Biochemist: The target is the protein with UniProt accession Q75QN6, and its sequence here is: KPSMIQENLFIGGGLAARSIYTLQHLGITHVLCLCANEIGQSDTQYPDLFEYQNFSITDDEDSNIESIFQEALDFIKHGEETGGKILVHCFEGRSRSATVVLAYLMLQKKLTLLEAWSKLRKVHRRAQPNDGFARILINLDKKCHG

The starting nanobody is: EVQLVESGGGLVKPGGSLRLSCAASGFTFSKYAMAWFRQAPGKEREFVSAISRGGYTIYADSVKGRFTISRDNAKNSLYLQMNSLRAEDTAVYYCAAREGWNYYHVSRYYDHWGQGTLVTVSS

Backbone model:
């Protein structure tokens, strides 16, 4: 079941992404998938119902998840601008999706890492970026706030 | 009128390289996800590589590490650099375009197609 971070933004895992009735009931229009190589796009995605953006990022400490931040944020911004609602998901809903949501809160909503973390953890207790992703977020926080 | 025109195909020895180009016109290239597909004689058209409108790239397992997709939005062009070519890479290569953010591995989701360029890898 997806967790609502704010009115137009949700986080979840692969099970949430497959729960089509739930997504439609929530008004989801856009799905950002960080685990495309793990789920088999053509078997688990419904392009006629939702606008998708797919990435194949592994949940490894050395994965360069930062390389996709700008395109991911652009997709979320596009969903917001069209009046839509966005699900950000990975396979477990724990590390990759949490990392991208935190980056969004920091870069777009201008929160510090601590503020973004507190906001996310209140609604999504599973959130736990791996250590490599945590280092990326700490460095991003320094770049944004000195 | 939307047009996609492939070029750069030809005959090459195993281990060789070719660079395919696809010139696009009639649409706003930067708003499109782009892909390469190929079709060998007697086989179904298969996915090779794609690049999202934002530049994210993906490859079929059979070509990963050997092929590099790229795009130049200023020139309305899509490219496929093919290295370490093998006999099984012999096929007609097609450029495909879809308006939107995402790429897909399935050909029916692409709205525009080129006529193809033949690549033959032979001793």
């Amino acid at each position: 079941k997806p967790s609502m971070i704010q009115e137009n933004l949700f986080i979840g895992g692969g099970l949430a992404a497959r729960s089509i009735y739930t997504l439609q009931h929530l008004g989801i229009t856009h799905v950002l998938c960080l685990c495309a190589n793990e789920i088999g796009q053509s078997d688990t995605q419904y392009p006629d119902l939702f606008e998708y953006q797919n990435f194949s990022i592994t949940d490894d400490e050395d994965s360069n998840i930062e390389s996709i931040f700008q395109e991911a944020l652009d997709f979320i911004k596009h969903g917001e601008e069209t009046g839509g609602k966005i699900l950000v998901h990975c396979f477990e809903g724990r590390s990759r999706s949490a990392t991208v949501v935190l980056a969004y809160l920091m870069l777009q909503k201008k929160l510090t890492l601590l503020e973004a973390w507190s906001k996310l953890r209140k609604v999504h207790r599973r959130a736990q970026p791996n250590d490599g992703f945590a280092r990326i977020l700490i460095n991003l926080d320094k770049k944004c706030h000195g | 009128e939307v047009q996609l025109v492939e070029s750069g195909g030809g005959l090459v020895k195993p281990g060789g390289s070719l660079r395919l180009s696809c010139a696009a016109s009639g649409f706003t290239f930067s708003k499109y996800a782009m892909a390469w597909f190929r079709q060998a004689p007697g086989k179904e058209r298969e996915f090779v590589s794609a690049i999202s409108r934002g530049g994210y790239t993906i490859y079929a397992d059979s070509v990963k590490g050997r092929f590099t997709i790229s795009r130049d939005n200023a020139k309305n062009s899509l490219y496929l650099q093919m290295n370490s070519l093998r006999a099984e890479d012999t096929a007609v290569y097609y450029c495909a375009a879809r308006e939107g953010w995402n790429y897909y591995h399935v050909s029916r989701y692409y709205d525009h197609w080129g006529q193809g360029t033949l690549v033959t890898v032979s001793s």

Structural biologist: Every structure and binding effect here is predicted from modelled interfaces, not measured.

Biochemist: Numbering each chain sequentially, take the binder's G100R, in CDR3. The starting design has no reliable pose, so the glycine's contacts are unknown. Is this replacement neutral for predicted binding?

Structural biologist: No, it's predicted to be detrimental. The mutant can't be placed reliably either, so contacts offer no explanation. The starting design remains our reference.

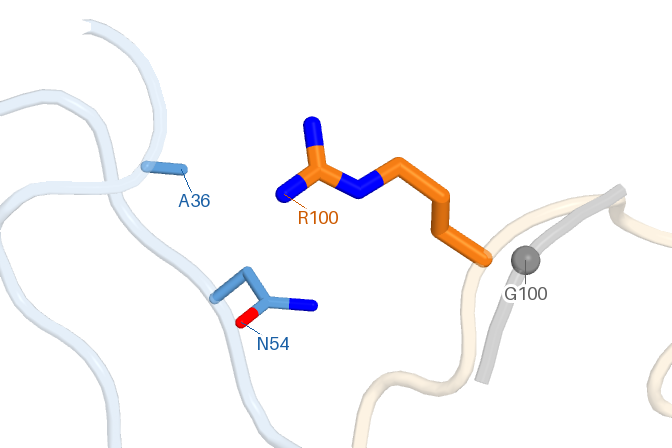
G100R near target A36 and N54, with the binders overlaid, the old residue gray, the new one orange and target residues blue. These views use one predicted model apiece and draw its polar contacts as dashes; the discussion ignores those that don't recur across predictions.

Biochemist: The binder's S52, in CDR2, also has no assignable partners. Is binding expected to be better after S52N, or not?

Structural biologist: Probably worse, by the predictions. The pose stays uncertain and gives no reason, so serine stays.

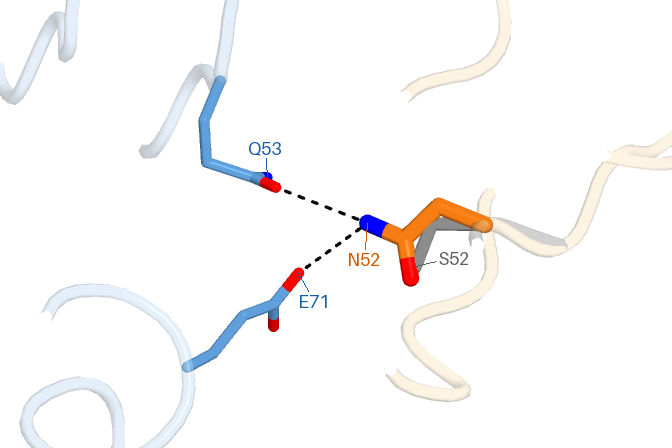
S52N near target Q53 and E71, with the binders overlaid.

Biochemist: Suppose S52T replaced that same serine. Would the nanobody become a poorer binder in the model?

Structural biologist: No, it's predicted to be a better one, and becomes the reference. A credible pose appears, with T52 hydrogen-bonding to the target's helical E71. Threonine keeps the hydroxyl that asparagine lacks, and its extra methyl may help orient that group toward the carboxylate.

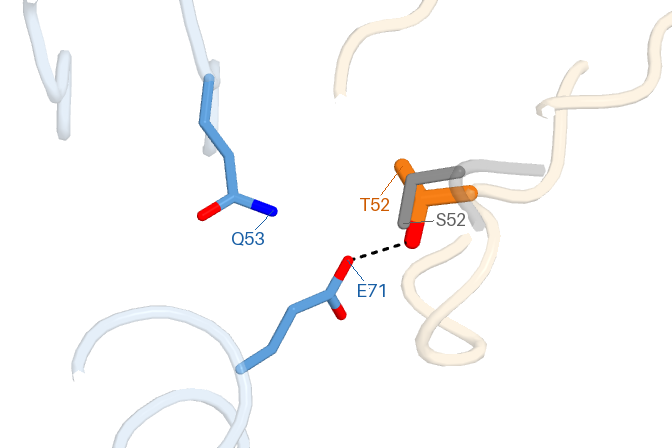
S52T beside target Q53 and E71.

Biochemist: In the binder's CDR3, N102 lies against target Y52, Q53 and N54, hydrogen-bonding to the N54 backbone, while Y104 rests on target P47. How would N102T with Y104I change the interaction?

Structural biologist: They're predicted to weaken it greatly, so neither is kept. No dependable pose remains. Two beta-branched residues may distort the loop, or the proline may need an aromatic partner, but the effects can't be separated.

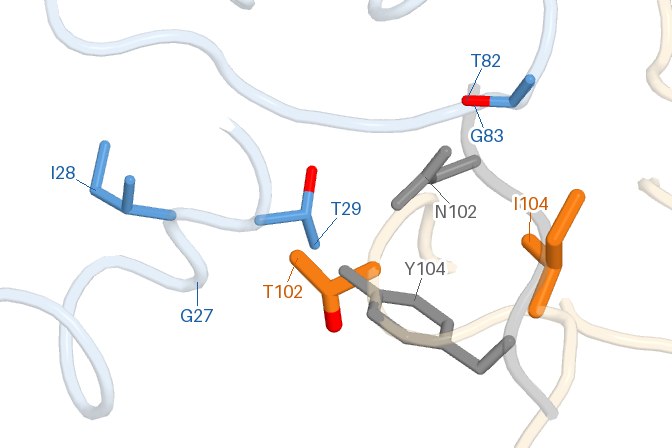
N102T and Y104I with target G27, I28, T29, T82 and G83, with the binders overlaid.

Biochemist: Back to the binder's T52 and its hydrogen bond to target E71. Is T52V a neutral change?

Structural biologist: No, it's predicted to be highly detrimental, and the pose becomes uncertain. Valine has nearly threonine's shape but no hydroxyl, which suggests that the hydrogen bond matters. Threonine stays.

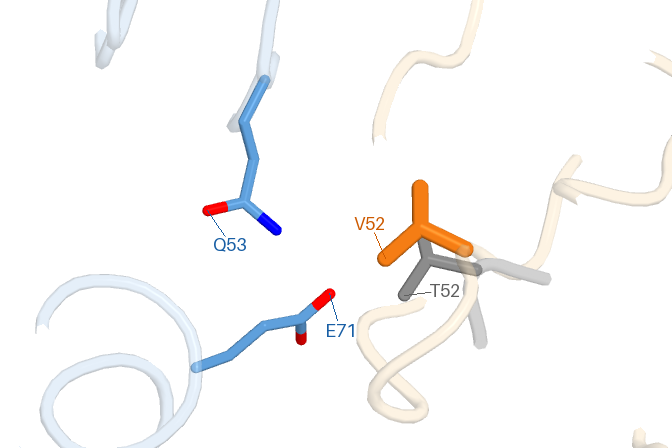
T52V beside target Q53 and E71.

Biochemist: The binder's W101, in CDR3, contacts target E51, Q53, D74, F75 and H78, with a hydrogen bond to E51. Is binding better after W101M, or not?

Structural biologist: It's predicted to be far worse, with no trustworthy pose, so tryptophan stays. Its broad ring bridges a target strand and helix and carries an NH donor. Slim, flexible methionine probably replaces neither function.

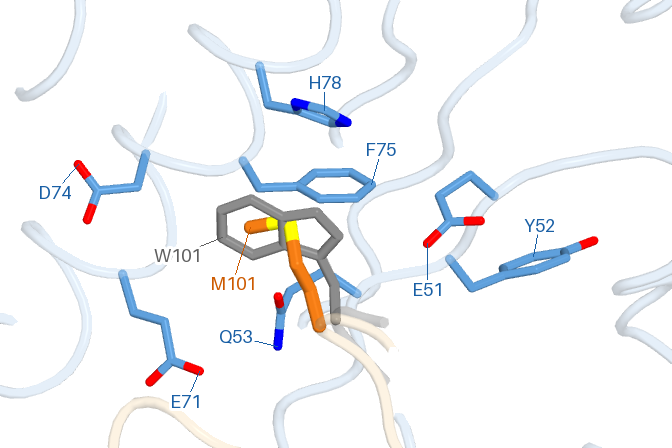
W101M among target E51, Q53, D74, F75 and H78.

Biochemist: The binder's N102 sits along target Y52 to N54, and its neighbour Y103 touches target N54 while its backbone hydrogen-bonds to target Q41. Suppose N102S and Y103F were present. Would this be a poorer binder?

Structural biologist: No, a better one by prediction, and both enter the reference. S102 keeps the strand contacts and the bond to the N54 backbone, adding a hydrogen bond to that residue's side chain. F103 touches target A36 and N54, and its backbone now bonds to N54.

Elsewhere, binder Y104 meets target Y52, binder H105 bonds to target N37, and binder V106 meets target Q41, while binder G54 loses a backbone bond to target E71. The loop may settle more snugly, though neither replacement can take the credit alone.

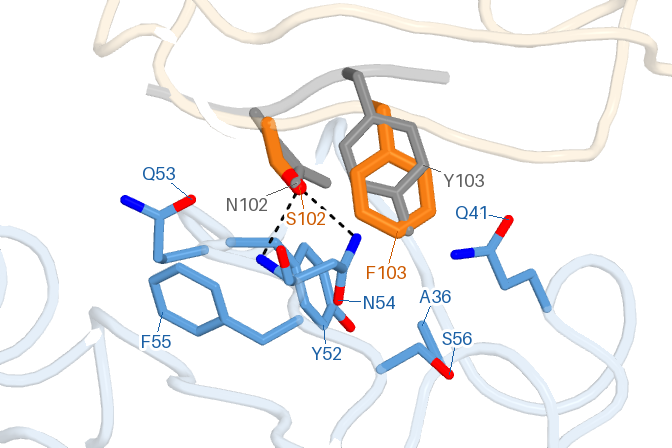
N102S and Y103F with target A36, Q41 and Y52 through S56.

Biochemist: The binder's I58, in CDR2, only grazes target N37 and S56. How would I58L change the interaction?

Structural biologist: It's expected to weaken it, so isoleucine stays. Leucine brushes the same residues. Binder W101 gains a hydrogen bond to target E51 relative to the current reference, while binder S102 loses its packing against target N54. Those mixed shifts don't clearly explain the result.

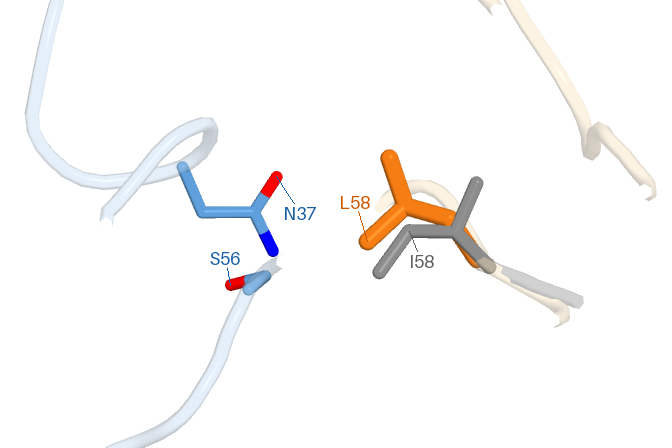
I58L beside target N37 and S56.

Biochemist: The binder's S102 lies along target Y52 to N54, bonding to both backbone and side chain of N54. Is S102Q neutral as far as binding goes?

Structural biologist: No, it's computed to be very detrimental, and serine stays. The mutant has no convincing pose. Glutamine is polar too, but is probably too long to fit against the strand.

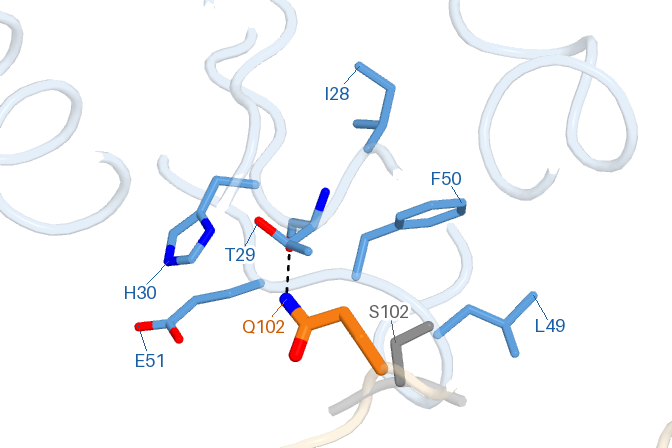
S102Q with target I28 to H30 and L49 to E51, with the binders overlaid.

Biochemist: The binder's H105, in CDR3, touches target N37 and Q41, hydrogen-bonding to N37 and, through its own backbone, to Q41. Is binding better after H105W, or not?

Structural biologist: Predicted binding is far worse, so the reference stands. The binder can no longer be placed with confidence. Tryptophan's fused rings may be too bulky beside these helical residues.

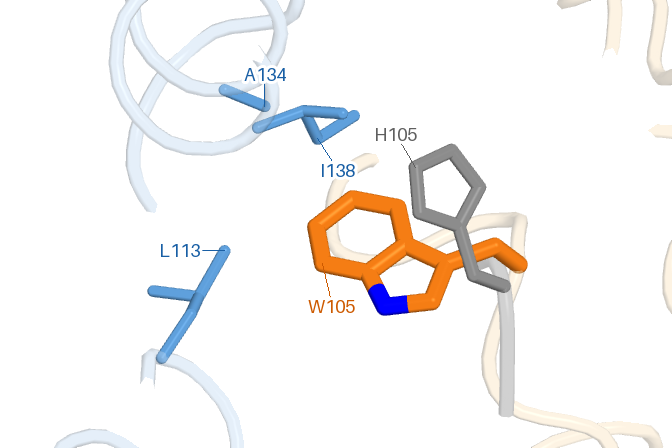
H105W with target L113, A134 and I138, with the binders overlaid.

Biochemist: Further along CDR3, Y109 rests on target P47 and hydrogen-bonds to the backbone of target Q45. Suppose Y109T were present. Would the nanobody bind more poorly?

Structural biologist: Yes, much more poorly in the prediction, with no reliable pose. Threonine has a hydroxyl but probably can't reach that target loop, and it has no ring to lay against proline. Tyrosine stays.

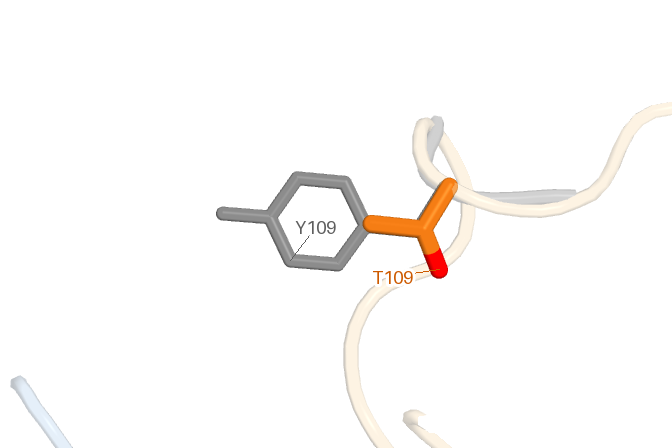
Y109T with the binders overlaid and no target residue near enough to be drawn.

Biochemist: The reference still has H105 against target N37 and Q41, bonded to both. How would H105Y change the interaction?

Structural biologist: It's predicted to strengthen it, making this mutant the reference. Y105 keeps both packing contacts and the backbone bond to Q41. It gives up the bond to N37, forms one with target S56, and touches target A36, which binder F103 no longer does. Tyrosine seems to offer a far-reaching hydroxyl without tryptophan's width.

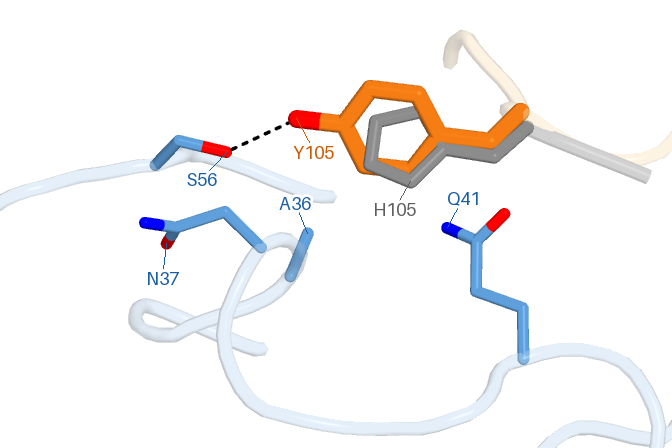
H105Y among target A36, N37, Q41 and S56.

Biochemist: In this reference, Y109 bonds to the backbones of target Q41 and Q45 and still rests on P47. Is Y109Q a neutral change?

Structural biologist: No, it's predicted to be detrimental, and isn't kept. Q109 still touches P47 but makes neither hydrogen bond. Binder R108 gains packing and a bond with target S42, and binder I58 meets target S56, while binder S102 and V106 lose contact with target Y52 and Q41, respectively. Glutamine's length may preserve more than threonine's does, but the gains apparently don't cover the losses.

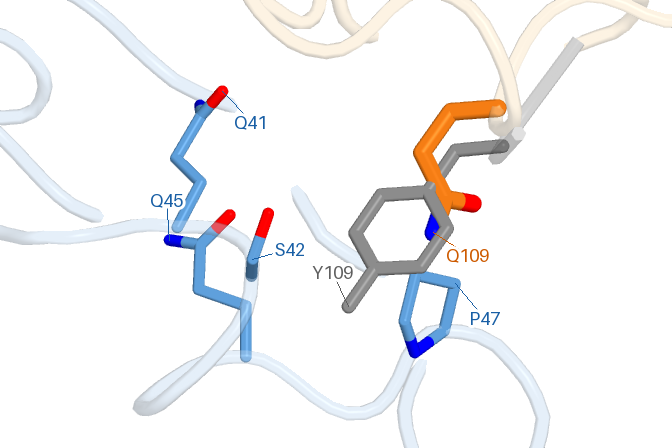
Y109Q with target Q41, S42, Q45 and P47.

Biochemist: The binder's G54, in CDR2, makes only glancing contact with target E71. Is binding better after G54N, or not?

Structural biologist: It's predicted to be far worse, so glycine stays. The new asparagine bonds to the backbone of target S56, but in a different overall pose. The reference arrangement may depend on glycine's small size or backbone freedom.

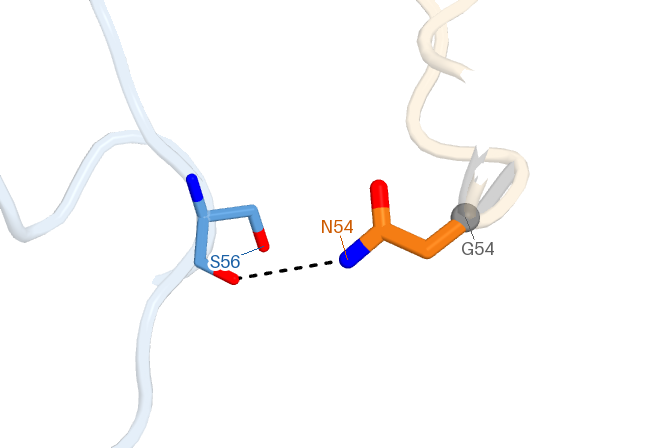
G54N beside target S56, with the binders overlaid.

Biochemist: Which design ranks highest overall?

Structural biologist: The one carrying S52T, N102S, Y103F and H105Y, which has a confidently modelled interface and far better predicted binding than the start. Its sequence is: EVQLVESGGGLVKPGGSLRLSCAASGFTFSKYAMAWFRQAPGKEREFVSAITRGGYTIYADSVKGRFTISRDNAKNSLYLQMNSLRAEDTAVYYCAAREGWSFYYVSRYYDHWGQGTLVTVSS

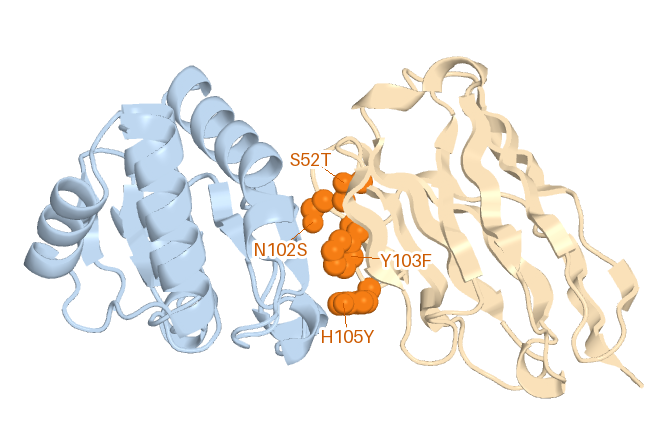
The whole final complex, target pale blue and binder pale orange, with side chains that differ from the start as orange spheres.

Biochemist: What does this target want from a binder?

Structural biologist: The predictions favor an aromatic-rich CDR3 lying along the target's E51 to S56 strand. Binder W101 bridges that strand and the helix bearing D74, F75 and H78. Small, polar S102 and aromatic F103, favored as a pair, hydrogen-bond to target N54. Binder Y105 spans target A36, N37 and Q41 and reaches S56, while binder Y109 covers target P47 and bonds to nearby backbone. Binder Y104 and V106 add packing around target Q41, though neither is varied alone.

In CDR2, the predictions favor threonine at 52, presenting a hydroxyl to target E71, along with glycine at 54 and isoleucine at 58. Binder Y56, never varied, lies against target F55 and I68 and bonds to the backbone of target S56.

They argue against losing the hydroxyl at binder position 52, removing the rings at 101 or 109, or placing arginine at 100, asparagine at 54, glutamine at 102 or tryptophan at 105. Added size seems to help only where the side chain fits and puts a polar group within reach of a partner.